# Side-chain swaps in a nanobody against a LytTR family regulator

The target, a LytTR family transcriptional regulator from Alkaliphilus serpentinus, or possibly one domain of it: MSAKKEASKAKAIRKYPVRDDENIILIDPSEIIYLMAMEGDVFVITEMGKYKSTDSLNSWENNLDKDHFFRCHRGYIVNIERVEKIVPWFNSAYNLKLKEGKESIPVSRGAMKRLKKLLRF

The starting binder, a nanobody: QVQLQESGGGLVQAGGSLRLSCAASGTFFFVGTMGWYRQAPGKEREFVATIDDEGDTEYADSVKGRFTISRDNAKNTVYLQMNSLKPEDTAVYYCAVLAYFDGGDPTAKEYWGQGTQVTVSS

Co-folded model of the target and the binder:
């Protein structure tokens, strides 16, 4: 009994449009590693590449699954499943290190309080 | 890549005030957390205060109520207003800055000032 159930699931929005030059690429949110704001633009970093979005970080935050995506800084949203560790600097500044080890994503102090509650530590 | 210009140290009598400042300049994407640490002779460097780029602050217990950290994001400058100074506040004060570079492969790096002497006489 798969066709009708799969069609019923297809009514839910499962992909997000982003830009690759002139093309619109539809991405699955599981492909997203993080989002960042840079000089008035929003970029979506995925396993396949870096794409531009016309939506604000606030819009993305409202539309993404809050169980998987976290606004860690005014300029960043991270996929929590992609975070390897939380690294302190200066005893009070925090960065997220991603699972492939190179990115240092900032965490604001206010966001850190929310992250501690979310991850129960 | 990042240069820190500290100022405001000196000699002051107990009960007096000083204001430290530290300006960051260079080729960064943005300046994140800025702060002040201090080291008295024969002691380890200790935390004094920090402020992040959203304005949230933290203070060491020993300075709460006496010291105020603030920043001017347009100038990438952090300030430490030190009031009600005590002889035990005598130390070299270091500016600390966490700078972030290029969003395409974002990295962060700590920068430390050369230090400025604060001496509080009784």
């Amino acid at each position: 009994m798969s066709a009708k159930k799969e069609a019923s699931k297809a009514k839910a929005i499962r992909k997000y449009p982003v830009r690759d030059d002139e093309n619109i690429i539809l991405i699955d949110p599981s492909e997203i590693i993080y989002l960042m704001a840079m000089e008035g633009d929003v970029f979506v970093i995925t396993e396949m590449g870096k794409y531009k979005s016309t939506d604000s970080l606030n819009s993305w935050e409202n539309n993404l699954d809050k169980d998987h995506f976290f606004r860690c800084h005014r300029g960043y949203i991270v996929n929590i499943e992609r975070v390897e560790k939380i690294v302190p600097w200066f005893n009070s500044a925090y960065n997220l290190k991603l699972k492939e080890g190179k990115e240092s994503i900032p965490v604001s102090r206010g966001a850190m309080k929310r992250l501690k509650k979310l991850l129960r530590f | 890549q990042v240069q820190l210009q500290e100022s405001g140290g000196g000699l002051v009598q107990a009960g007096g005030s000083l204001r430290l400042s530290c300006a960051a300049s260079g080729t960064f994407f943005f300046v994140g957390t800025m702060g002040w640490y201090r080291q008295a002779p024969g002691k380890e460097r200790e935390f004094v205060a920090t402020i992040d780029d959203e304005g949230d602050t933290e203070y060491a217990d020993s300075v709460k109520g006496r010291f105020t950290i603030s920043r001017d994001n347009a100038k990438n400058t952090v300030y430490l207003q030190m009031n009600s100074l005590k002889p035990e506040d005598t130390a070299v004060y270091y500016c600390a800055v966490l700078a972030y570079f290029d969003g395409g492969d974002p990295t962060a790096k700590e920068y430390w000032g050369q230090g400025t002497q604060v001496t509080v006489s009784s």

The target's site included exposed aromatics (W89, F90), a methionine pair (M36, M38), arginines (R74, R109) and a loop running from K102 to S108. Numbering is sequential along each chain, without an antibody scheme. All structures were modeled, and all binding outcomes were predicted from them rather than measured.

## E54N and L98M

The binder's E54, in CDR2, lay against target R74 and S108, while L98, in CDR3, rested on target W89. Carrying E54N and L98M, the binder was predicted to roughly match the starting design, and neither swap was kept. N54 hydrogen-bonded to R74 and M98 still covered W89, so the replacements seemed to do similar jobs.

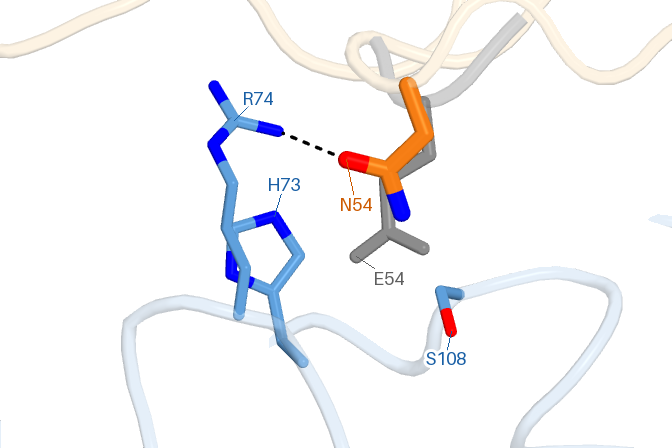
E54N near target H73, R74 and S108, with the old side chain gray, the new one orange and target residues blue. In every panel, a dashed line is a polar contact in that particular model; the text counts only contacts that most of the models share.

## D56K, Y100H and E110P

Binder D56 leaned on target R109. In CDR3, Y100 met target N95 and P106, and E110 met target W89 and F90. When D56K, Y100H and E110P were introduced, predicted binding declined sharply, with no reliable placement of the binder. Lysine near arginine, a smaller ring or a proline-constrained backbone could each have contributed.

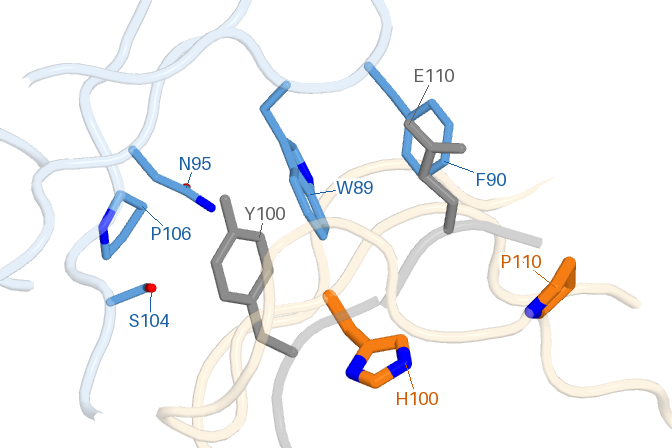
Y100H and E110P with target W89, F90, N95, S104 and P106.

## A96L and Y100E

Binder A96 sat against target F90, and Y100 hydrogen-bonded to target N95. The A96L and Y100E variant was expected to bind much less strongly, and its position on the target was uncertain. Leucine may have crowded F90, or glutamate may have been a poor substitute for an aromatic ring.

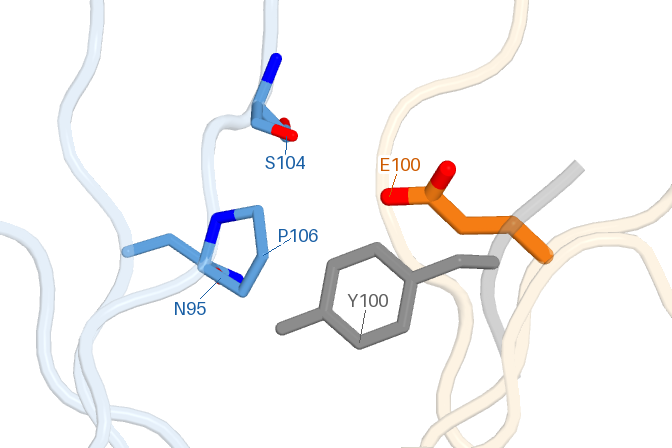
Y100E near target N95, S104 and P106, with the variant laid onto the earlier design's pose.

## D105I

In CDR3, the binder's D105 lay close to target E103, another negative charge. The binder with D105I was a stronger predicted hit and became the best design so far. Isoleucine lay along target K102 and E103, and the neighboring binder P106 gained contact with target Y34. Relief of charge repulsion was the likely reason.

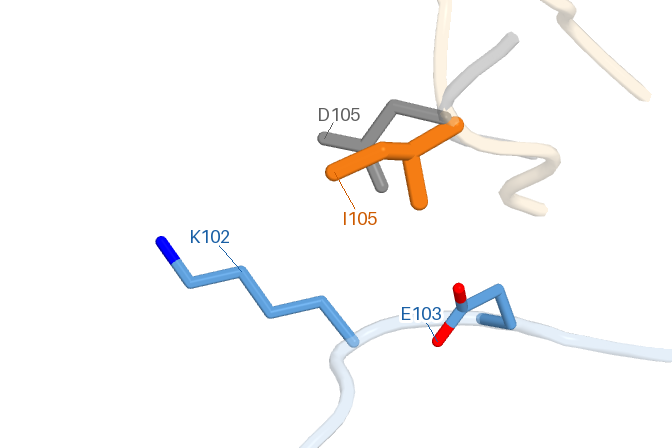
D105I beside target K102 and E103.

## D56A

The binder's D56, in CDR2, rested against target R109. Carrying D56A, the binder formed a modeled interaction about as strong as that of the best design so far, which stayed unchanged. Alanine still touched R109, suggesting that the acid group had added little.

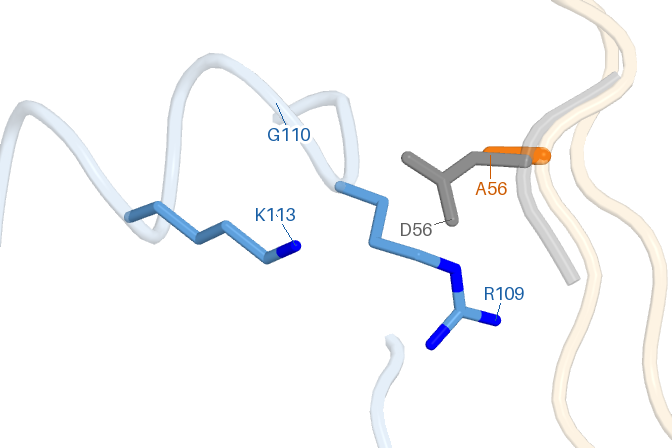
D56A with target R109, G110 and K113.

## T33R, T50S and A108I

Binder T33, in CDR1, touched target A93, and T50, in CDR2, hydrogen-bonded to target S92 and R109. Binder A108 only grazed target W89, N95 and S104. When T33R, T50S and A108I were introduced, predicted binding fell steeply and no dependable complex emerged. Arginine and isoleucine may have been too bulky, though no swap was tested alone.

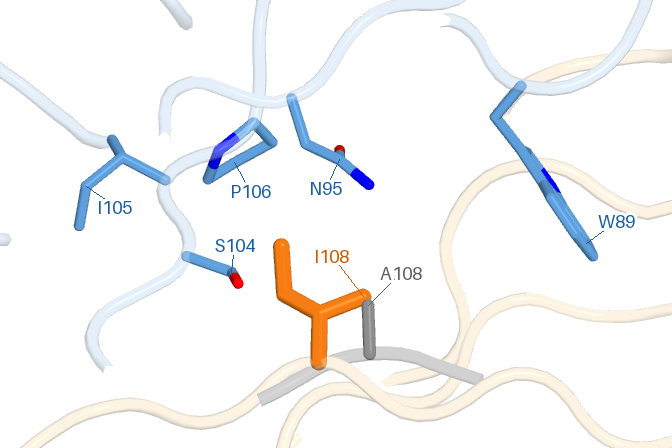
A108I among target W89, N95, S104, I105 and P106.

## D102F and P106N

In CDR3, binder D102 scarcely reached target M36 and M38. Binder P106 contacted target Y34 and E103 and shared a backbone hydrogen bond with target S104. The D102F and P106N variant was predicted to bind more strongly, and both swaps were carried forward.

F102 settled on the methionines, whose flexible, nonpolar side chains suit an aromatic ring. N106 kept the backbone bond and added hydrogen bonds to target Y34, Y76 and E103. Either change could have supplied the gain.

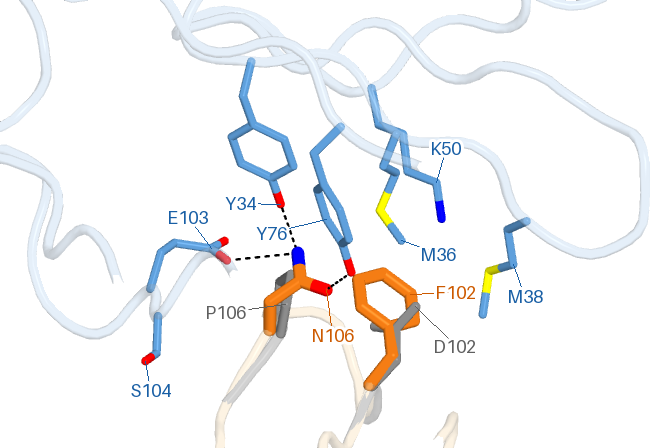
P106N and D102F with target Y34, M36, M38, K50, Y76, E103 and S104.

## G32F, D52E and L98G

Binder G32, in CDR1, had no lasting contact. D52, in CDR2, hydrogen-bonded to the backbone of target R109, and L98 lay on target W89 and F90. The binder with G32F, D52E and L98G was a stronger predicted hit and became the best design so far.

F32 pressed against target H73, P106 and S108, and the longer E52 added a salt bridge to R109. G98 gave up most of its contact, while binder T33 and Y37 gained hydrogen bonds to target N91. The interface seemed to have resettled, with no single swap clearly responsible.

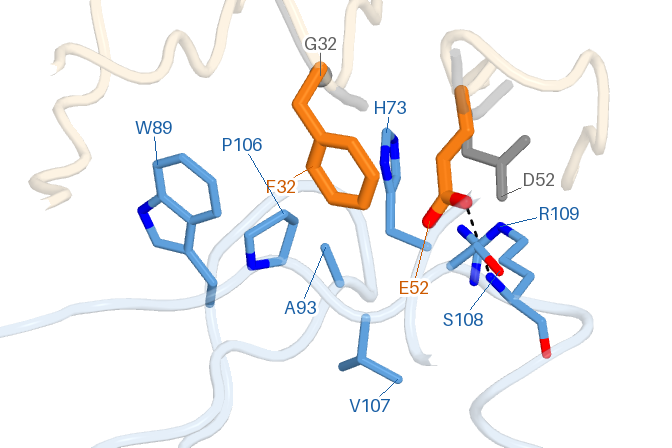
D52E and G32F with target H73, W89, A93, P106, V107, S108 and R109.

## Y100D, I105R and Y111K

Binder Y100 now nestled among target W89, S104, I105 and P106, still bonded to N95. The binder's own I105 touched target E103, and its Y111 brushed target F90. Carrying Y100D, I105R and Y111K, the binder was predicted to interact far more weakly and could not be placed with confidence. Losing the well-packed Y100 ring was a plausible cause, although the other new charges may also have mattered.

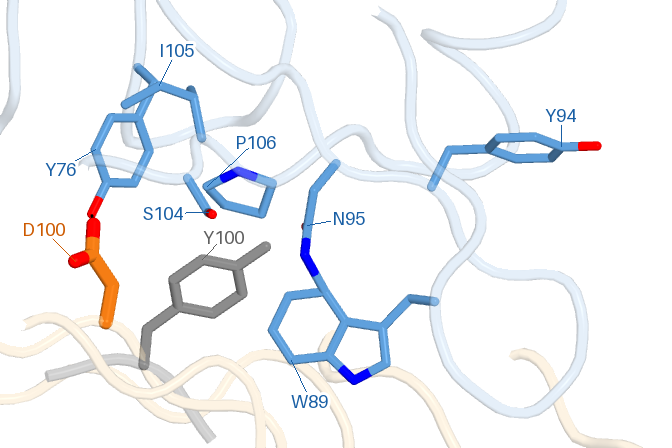
Y100D with target Y76, W89, Y94, N95, S104, I105 and P106.

## N106H

The binder's N106 hydrogen-bonded to target Y34 and Y76 and, through its backbone, to target E103 and S104. When N106H was introduced into the best design so far, predicted binding declined. Histidine kept most of these links and reached target M36, but lost the bond to Y34 and the contact with target I105. The compact amide probably fitted the tyrosine pair better.

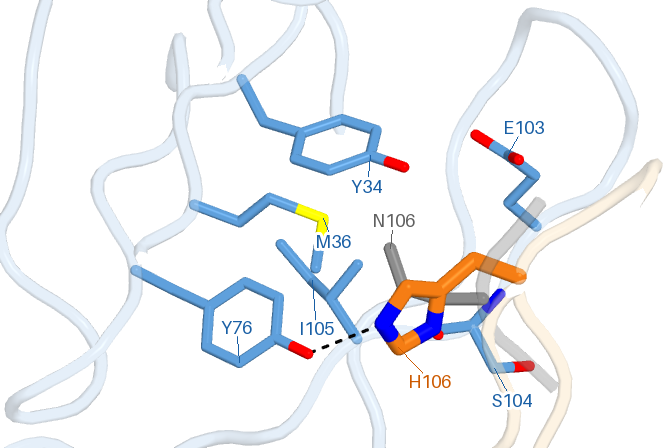
N106H with target Y34, M36, Y76, E103, S104 and I105.

## Y100V and Y111M

Binder Y100 bridged target W89, N95 and the S104–P106 stretch, whereas Y111 hardly met target F90. The Y100V and Y111M variant was expected to bind far less strongly. V100 held only target P106, M111 made no lasting contact, and binder F29 left the target's methionines. Valine was likely too short to fill the tyrosine's space.

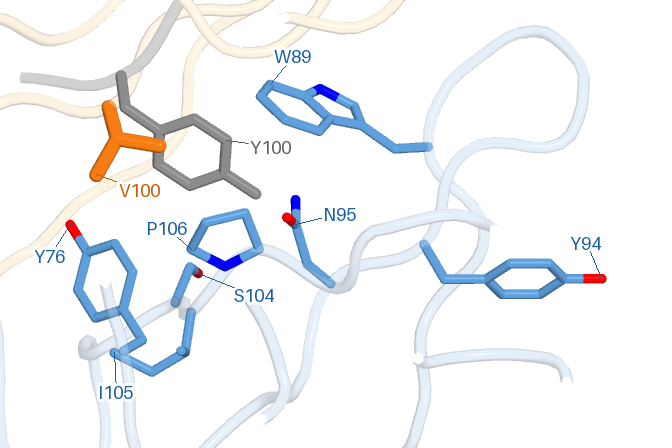
Y100V with target Y76, W89, Y94, N95, S104, I105 and P106.

## I105H

The binder's I105 rested on target E103. The binder with I105H was a comparable predicted hit to the best design so far, and isoleucine stayed. Histidine lay against target K102 and E103, supporting the idea that removing aspartate had mattered more than adding isoleucine in particular.

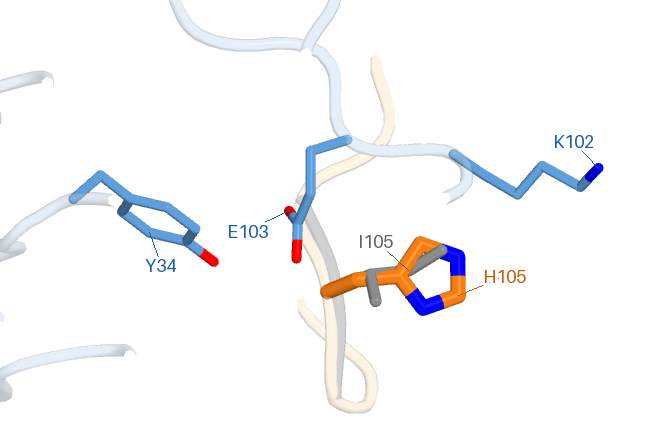
I105H near target Y34, K102 and E103.

## T50Y and I105V

Binder T50 now touched target N91, and binder I105 touched target E103. Carrying T50Y and I105V, the binder formed a weaker modeled interaction. V105 kept its contact. Y50 hydrogen-bonded to target R109, but binder E52 lost its salt bridge to that arginine. Competition for R109 may explain the decline, though valine's share was unknown.

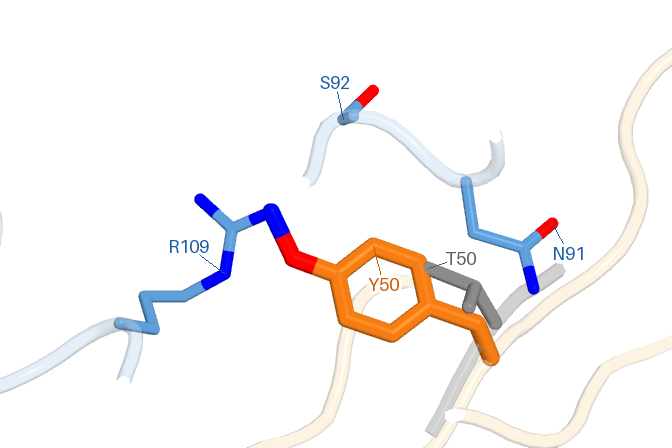
T50Y with target N91, S92 and R109.

## Y100V

Binder Y100 hydrogen-bonded to target N95 and lay between target W89 and the S104–P106 stretch. When Y100V alone was introduced, predicted binding declined. Valine only skimmed target Y76 and P106, and binder N106 lost its bond to target Y34, suggesting that tyrosine also helped position CDR3. The drop was smaller than with Y111M included, a difference that Y111's faint contact did not explain.

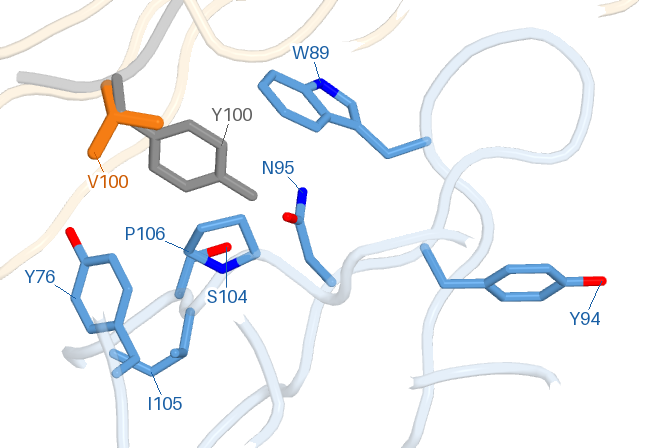
The single swap Y100V with target Y76, W89, Y94, N95, S104, I105 and P106.

## F30I, D53N and V97L

In CDR1, binder F30 covered target H73, Y76 and P106. Binder D53 hydrogen-bonded to H73 and formed a salt bridge with target R74, while V97 grazed target F90. The F30I, D53N and V97L variant was predicted to bind much less strongly. I30 and N53 both drew away from their partners, and L97 added little. Losing the ring and the charge together likely loosened this patch, even though binder E54 took up a salt bridge to R74.

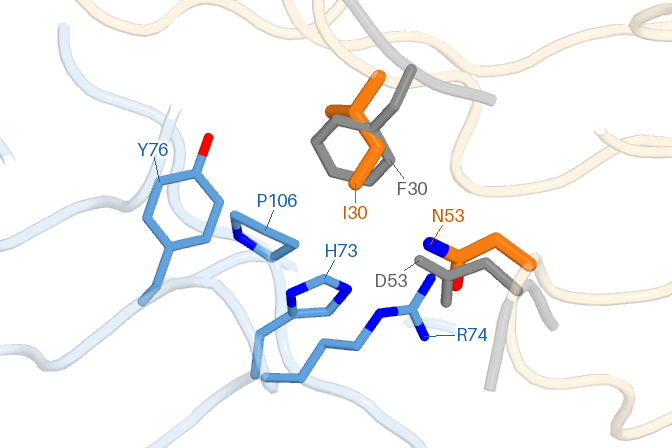
F30I and D53N with target H73, R74, Y76 and P106.

## G98V, Y100F and K109Y

Binder G98 and K109 lightly touched target W89, with G98 also near target F90, and Y100 offered its hydroxyl to target N95. The binder with G98V, Y100F and K109Y was a far weaker predicted hit. V98 pressed on W89 and F90, F100 lost the N95 bond and some packing, and Y109 found no steady partner. Several CDR1 contacts also vanished, so the missing hydroxyl or the added bulk may have shifted the binder.

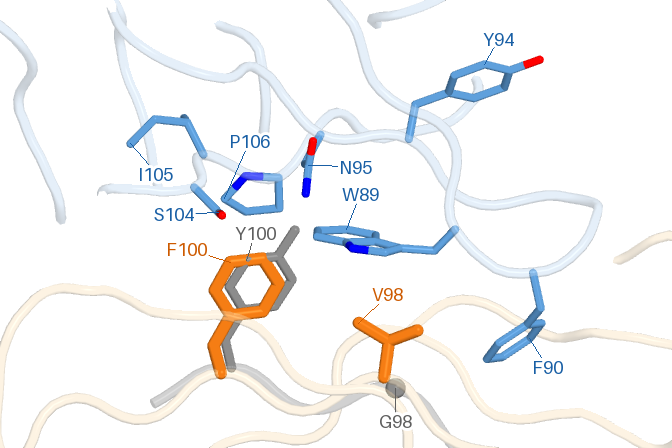
Y100F and G98V with target W89, F90, Y94, N95, S104, I105 and P106.

## What this target wants from a binder

The best design overall carried G32F, D52E, L98G, D102F, D105I and P106N. It had a confidently modeled interface and was predicted to bind far better than the start.

Its sequence: QVQLQESGGGLVQAGGSLRLSCAASGTFFFVFTMGWYRQAPGKEREFVATIEDEGDTEYADSVKGRFTISRDNAKNTVYLQMNSLKPEDTAVYYCAVGAYFFGGINTAKEYWGQGTQVTVSS

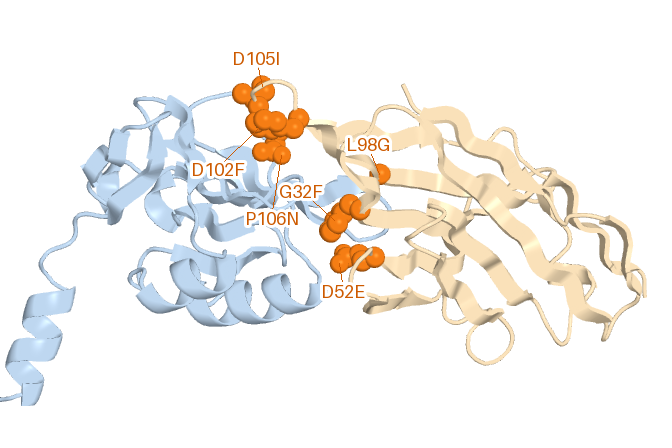
The whole final complex, with the target pale blue, the binder pale orange and side chains that differ from the start as orange spheres.

The predictions favored aromatic rings on the target's nonpolar surfaces: binder F29 and F102 on target M36 and M38, binder F30 and F32 around target H73 and P106, and binder W112 on target F90. They also favored acids facing the arginines, with binder D53 at target R74 and binder E52 and E58 at target R109. These preferences rested on modeled contacts and grouped swaps.

Single swaps gave firmer evidence. Binder position 100 favored tyrosine, which both packed and bonded to target N95, and every variant replacing it was predicted to bind less well. Position 106 favored asparagine over histidine beside target Y34 and Y76. Position 105 accepted isoleucine or histidine, and position 56 did not need its acid.

The predictions argued against a negative charge beside target E103 and against shrinking binder Y100. More tentatively, they disfavored extra bulk at binder positions 50 and 98, where new contacts came with losses elsewhere.